Engineer: The starting design is a 65-residue minibinder against a winged helix-turn-helix transcriptional regulator from Clostridia.

The target sequence is: MPDIIDIWIHMKAILRSARQIVNSELASLNLTGAEGDIIFHLLSKSGGLSQENLAERLDIGKAAISRTVNSLDVKGYIHRERQADDSRTYCVTLTDTAKDASEKIEHAYKVVYETALQGIGESEFQRFDRLLGKVYKNLNS

The binder starts as: NDDDDSSSFSSRSRFRRVMKRAIQVLSQLLIAAAREQGLSDDEIEEIRQDLREFMNFFLMLAMVK

Predicted structure:
Amino acid sequence: MPDIIDIWIHMKAILRSARQIVNSELASLNLTGAEGDIIFHLLSKSGGLSQENLAERLDIGKAAISRTVNSLDVKGYIHRERQADDSRTYCVTLTDTAKDASEKIEHAYKVVYETALQGIGESEFQRFDRLLGKVYKNLNS
Amino acid sequence: NDDDDSSSFSSRSRFRRVMKRAIQVLSQLLIAAAREQGLSDDEIEEIRQDLREFMNFFLMLAMVK
């Protein structure tokens, strides 16, 4: 039985390494990891998202989302507007600059996926999934 | 479930399914083992926080097109 401390240590190391890869790729675009996360969520939402919805999706506080959205606004990656019929809400939408950079931004996250699976064959990954499925059923049966 | 770009999306769709299952299994195993080993409520909350951070980041990767 693996030691819980070893699993927890590996989990934290995996997350740290994955974040470092994304941050390195985004730095060439003059974007922080938090800024890239916001743009990435907006790429699938042509009408934009409220600042509150973005905070929920990223699981960050109101102050953090406000600072990050303001930084993106200054950099020209997003527009932030109060809705005409509800002046208390902000809608955040991507500019053409952000849309033009979309492939590079998506690539940053794809590099993590590709790096993580490097050297792992399809059959190995399927065996890992089956093992997880067995454990899941045992814990929930 | 496949969408529009079957070959490339199929690989990312599999990644999403496996990572979601891994997070579910890890959460259940880590919390259960922590309780059996007698970790404090504060230590268990640290594990929960790490799991939330892990979940949020890797589920976001599942949205890669």

How does it sit?

Analyst: Two binder helices lie against a largely helical, hydrophobic surface. The first mainly meets the target's I4, I7, Y113 and the stretch from F125 to L139. The second runs from the target's W8 to V22 and reaches F40 and Y109. All structures and binding effects here are computed predictions, not experimental measurements.

Engineer: The first mutant combines Q28S and L30N in the binder. Q28 rests on the target's L139, and L30 on I4 and I7.

Analyst: It ranks worse than the start, which remains our template, the best design so far. No reliable pose emerges. Shortening one side chain and making the other polar probably uncovers hydrophobic surface.

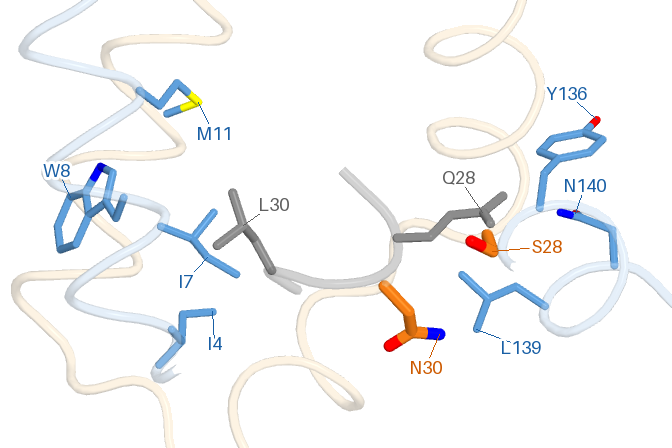
Q28S and L30N near the target's I4, I7 and L139, with old side chains gray, new ones orange and target residues blue. Each close-up shows one of several predicted models, with close polar atoms joined by dashes; a bond that most other predictions lack is treated as absent in the text.

Engineer: What about L29E with D50L? L29 touches the target's V135 and L139, while D50 hydrogen-bonds to W8 and touches K12.

Analyst: The pair is predicted to weaken binding, and the binder's placement becomes uncertain. Either a charge among hydrophobic residues or the loss of a hydrogen-bonding group could be responsible.

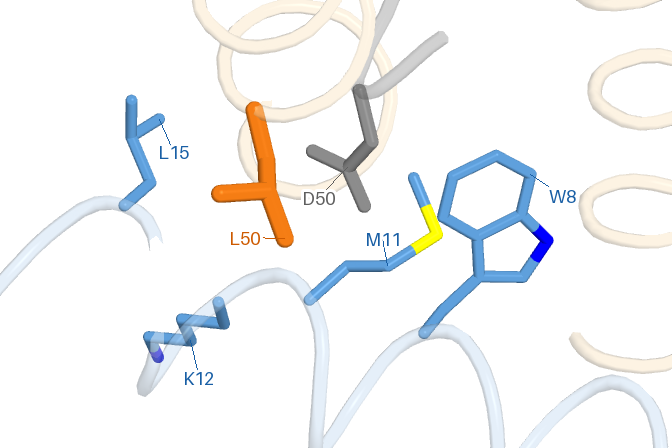
D50L beside the target's W8, M11 and K12.

Engineer: Next are F54D and V64K. F54 lies against the target's M11 and I14, and V64 against F40, Y109 and K110.

Analyst: This mutant ranks worse, with no dependable pose. Both replacements bring charge to nonpolar contacts, and the new lysine might also repel the target's K110.

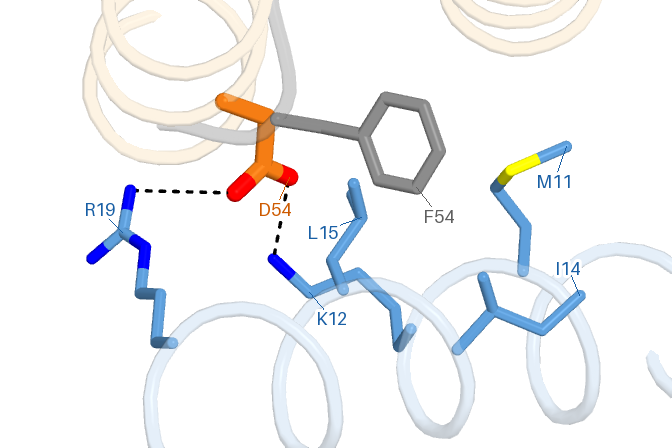
F54D near the target's M11, I14 and L15.

Engineer: And L61V with M63K? L61 contacts the target's Y109 and V112, and M63 contacts F40.

Analyst: The modelled interaction gets much stronger, and this becomes the template. V61 meets V112 and Y113, while K63 retains F40. The binder's F15, F57 and V64 add contacts with L117, V112 and E106, respectively. The smaller valine may let the helices settle closer, though neither replacement can be credited alone.

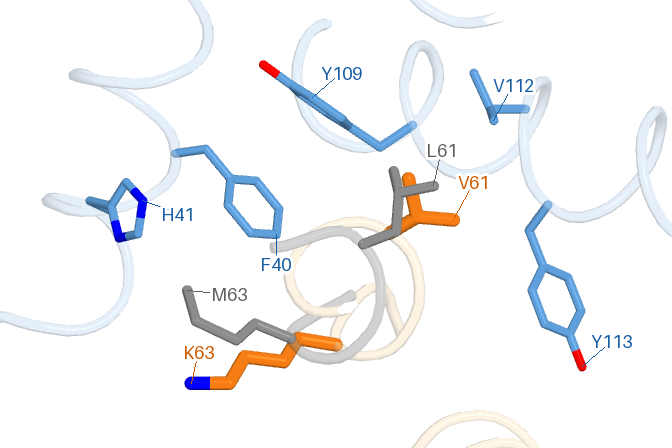
L61V and M63K among the target's F40, Y109, V112 and Y113.

Engineer: A22 faces the target's L132. What does A22L do?

Analyst: It is predicted to boost binding and is carried forward. L22 still touches L132, probably filling the space more fully. Elsewhere, the binder's R14 gains Q126 and D50 gains K12, while L26 loses M11 and F54 loses L15.

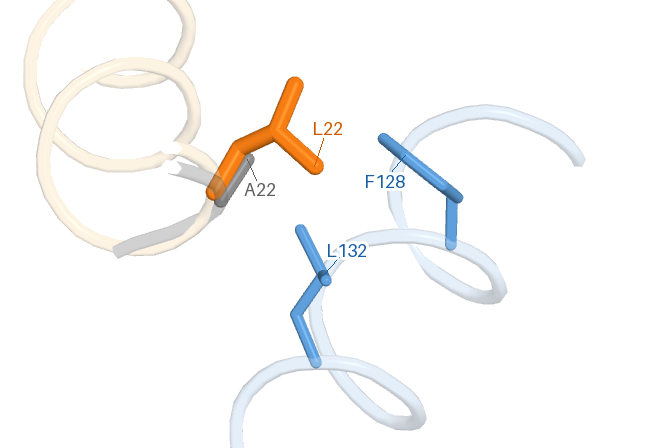
A22L next to the target's F128 and L132.

Engineer: Now take D50E with F58I. D50 has its hydrogen bond to the target's W8 and contact with K12, and F58 covers I14, L15 and A18.

Analyst: Together they are predicted to be damaging. E50 touches W8 without the hydrogen bond, and I58 has no consistent partner. Despite some new packing elsewhere, the binder's A33 and I47 also lose contacts. Glutamate may be too long for that bond, and isoleucine too short to replace the ring.

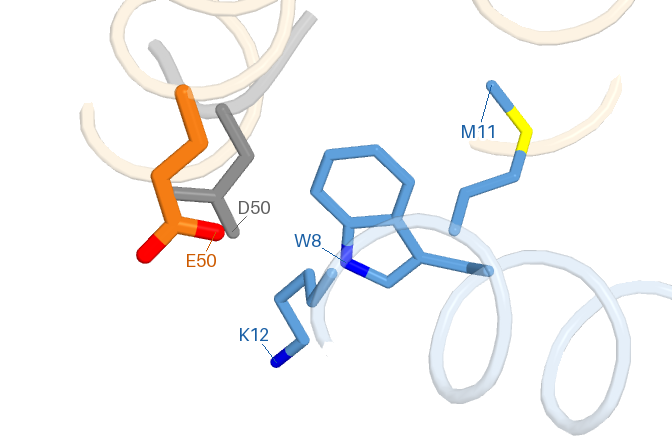
D50E beside the target's W8 and K12.

Engineer: F15 sits among the target's Y113, L117 and F125. How does F15I fare?

Analyst: It ranks far worse. I15 keeps L117 and F125 but loses Y113, as does the binder's R12. The ring apparently spans this aromatic patch in a way that isoleucine cannot.

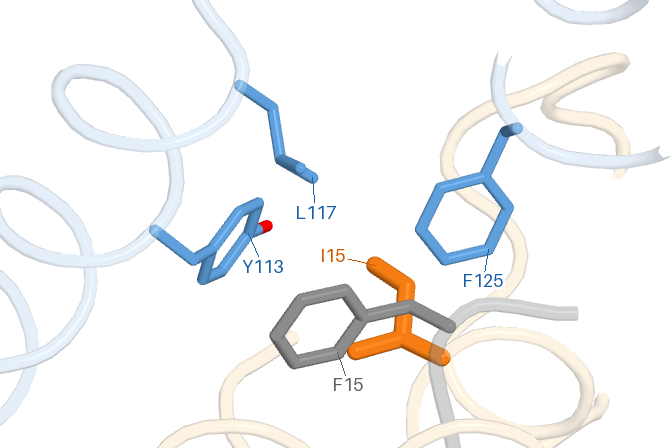
F15I with the target's Y113, L117 and F125.

Engineer: What about R14Y? The arginine forms a salt bridge with the target's E122 and lies along F125 and Q126.

Analyst: It is predicted to be tolerated, ranking about level, so the template keeps arginine. Y14 retains F125 and Q126 and trades the salt bridge for a hydrogen bond to D129, which may compensate.

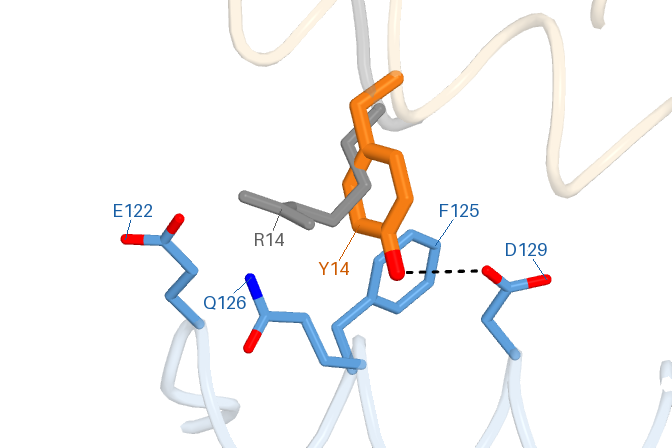
R14Y near the target's E122, F125, Q126 and D129.

Engineer: Suppose L22A comes with L26F. L22 touches the target's L132, and L26 only grazes I7.

Analyst: The modelled interaction gets weaker. A22 still meets L132 and F26 reaches I7 and M11, but the binder's R14 loses Q126 and Q24 loses Y136. Undoing the earlier gain at 22 plausibly contributes, so the effect of F26 itself is unclear.

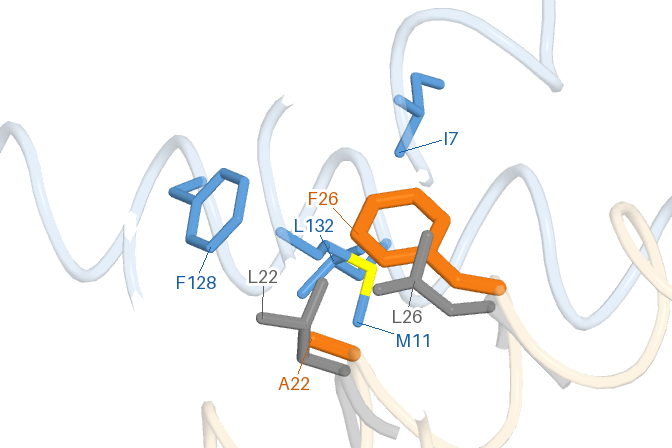
L22A and L26F near the target's I7, M11 and L132.

Engineer: And F54Q alone, replacing the ring on the target's M11 and I14?

Analyst: It is predicted to diminish binding sharply, and no convincing pose remains. Glutamine is neutral, which suggests that this site needs nonpolar bulk and that avoiding charge is not enough.

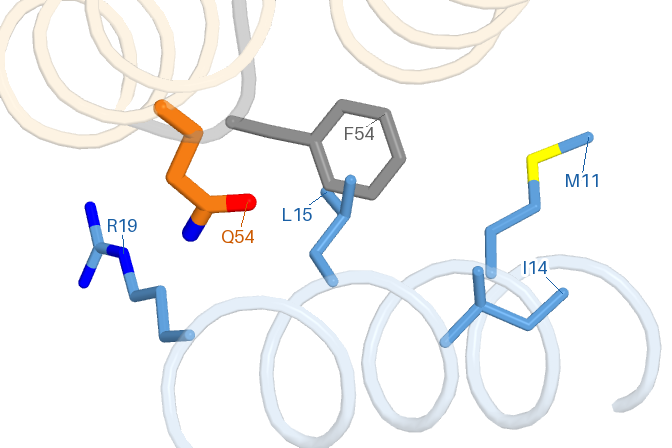
F54Q beside the target's M11, I14 and L15.

Engineer: Next, V25W with V61F. V25 contacts the target's L132, V135 and Y136, and V61 contacts V112 and Y113.

Analyst: That ranks far worse, without a trustworthy placement. Both sites are probably snug, so a large ring at either could push the helices off the target.

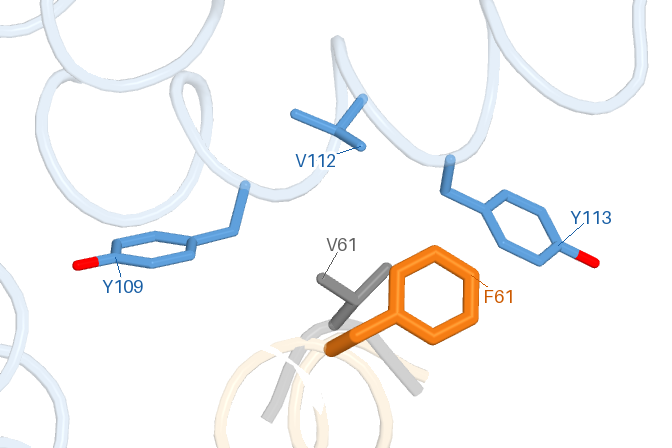
V61F near the target's Y109, V112 and Y113.

Engineer: How about R52E with F54I? R52 forms a salt bridge with the target's D59, and F54 has its M11 and I14 contacts.

Analyst: The pair is predicted to weaken binding greatly. E52 has no stable partner, and I54 shifts to W8, M11 and L15, leaving I14. The binder's D50 also loses its hydrogen bond to W8. Charge reversal near D59 and the missing ring are both plausible causes.

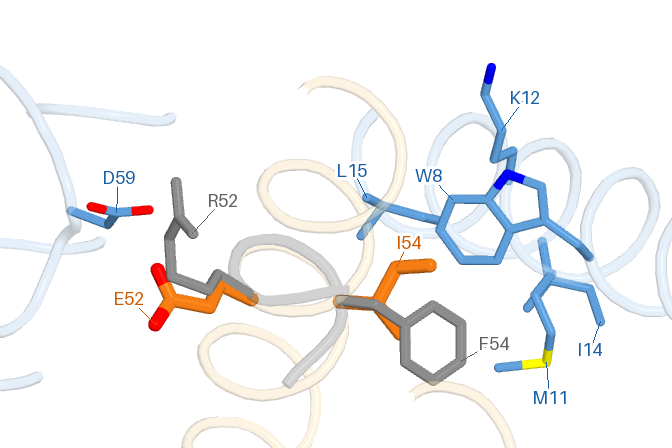
R52E and F54I with the target's W8, M11, I14, L15 and D59.

Engineer: Then V25Y with L30H? V25 sits against the target's L132, V135 and Y136, and L30 against I4.

Analyst: The modelled interaction gets much weaker, and the pose is unresolved. Tyrosine may crowd position 25, as tryptophan might, while histidine is a more polar partner for I4. Their effects cannot be separated.

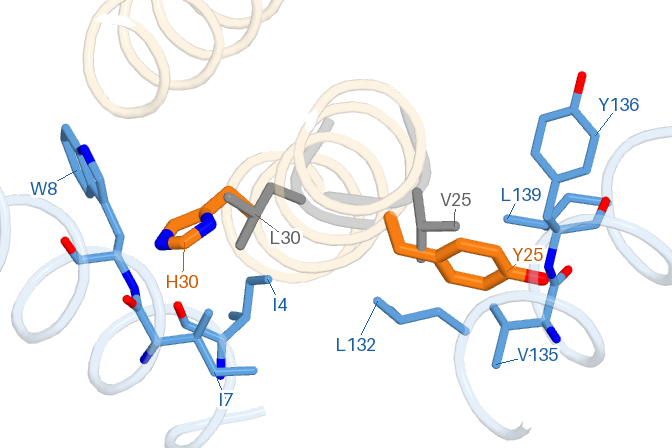
V25Y and L30H near the target's I4, L132, V135 and Y136.

Engineer: What do S11N and R12L do? S11 hydrogen-bonds to the target's E122, and R12 leans on Y113.

Analyst: They rank worse. Neither new residue keeps a lasting contact with the target, suggesting that these polar residues at the edge help secure the first helix.

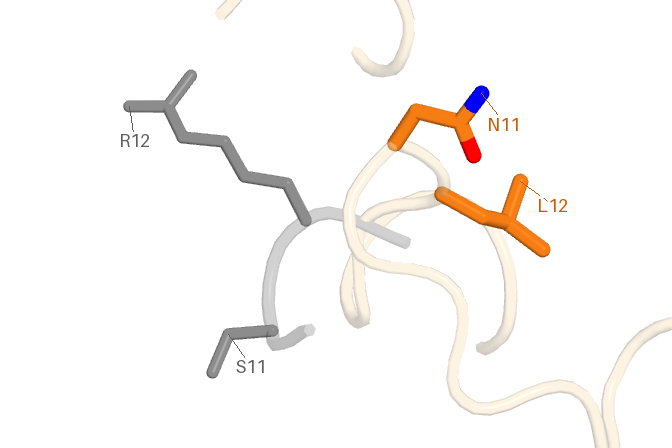
S11N and R12L on the binder, with no target residue close enough to be drawn.

Engineer: The terminal K65 just brushes the target's K110. What about K65R?

Analyst: Predicted binding is essentially unchanged, and lysine stays. R65 is similarly peripheral and keeps the charge, which probably explains it. The binder's K63 comes near the like-charged R57 of the target, with no evident cost.

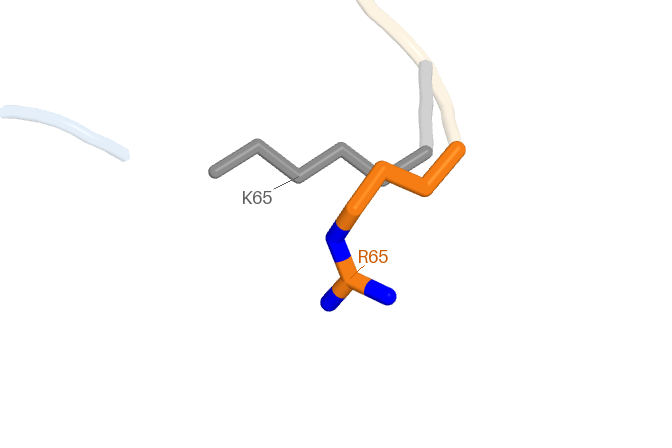
K65R at the binder's end, with no target residue close enough to be drawn.

Engineer: F57 touches the target's L15, A18, R19, V22, Y109 and V112. What happens with F57D?

Analyst: It is predicted to be severely damaging, leaving no credible pose. A short, charged side chain presumably cannot fill this mostly hydrophobic pocket, even with R19 nearby.

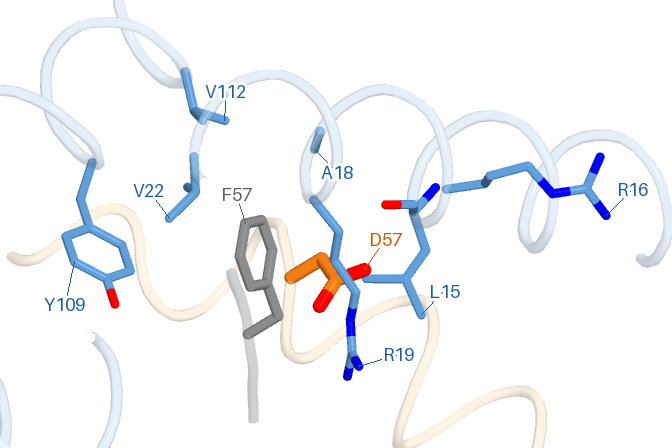
F57D among the target's L15, A18, R19, V22, Y109 and V112.

Engineer: And L39W with V64A? L39, in the loop between the binder's helices, has no regular contact. V64 touches the target's F40, Y109 and K110.

Analyst: This mutant is predicted to strengthen binding and becomes the template. W39 reaches the target's I5 and W8. A64 keeps F40 and Y109 but leaves K110, and the binder's K65 gains a backbone hydrogen bond with E106. The large ring may extend the interface while alanine lets the tail settle, but their shares are unknown.

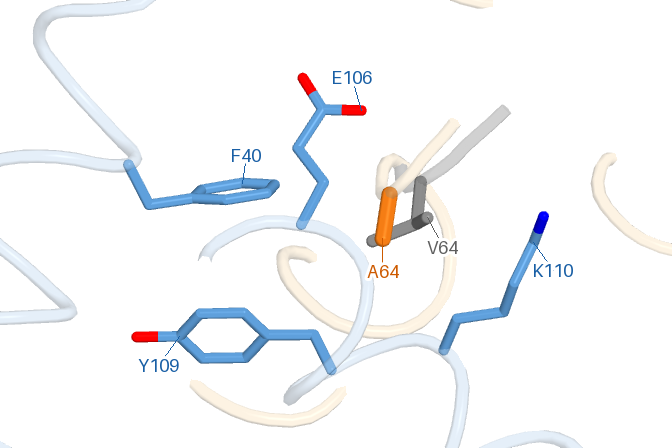
V64A near the target's F40, E106, Y109 and K110.

Engineer: Which design comes out best overall?

Analyst: That last one, carrying A22L, L39W, L61V, M63K and V64A. It ranks far better than the start, and its modelled interface is confident.

Its sequence is: NDDDDSSSFSSRSRFRRVMKRLIQVLSQLLIAAAREQGWSDDEIEEIRQDLREFMNFFLMVAKAK

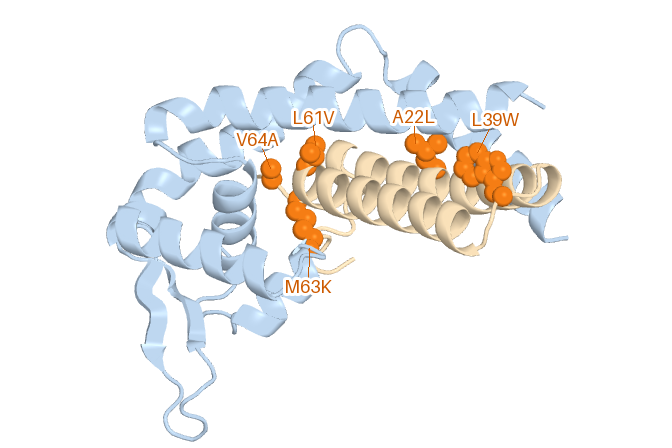
The final complex, with the target pale blue, the binder pale orange and side chains that differ from the start as orange spheres.

Engineer: So what does this target want from a binder?

Analyst: The predictions favor a hydrophobic face anchored by three binder phenylalanines: F15 on the target's Y113, L117 and F125, F54 on M11 and I14, and F57 between A18, V22 and Y109. Leucine is preferred to alanine at 22, against L132.

Evidence from paired replacements is less certain. It points to compact valines at binder positions 25 and 61, leucines at 29 and 30, a ring at 58, and W39 by the target's I5 and W8, alongside K63 and a small residue at 64. It also supports keeping the binder's D50 for its hydrogen bond to W8, R52 opposite D59, and S11 and R12 at the edge. Positions 14 and 65 allow some latitude.

The predictions argue against polar or charged residues at 54 and 57, isoleucine at 15 and, more tentatively, large rings at 25 and 61.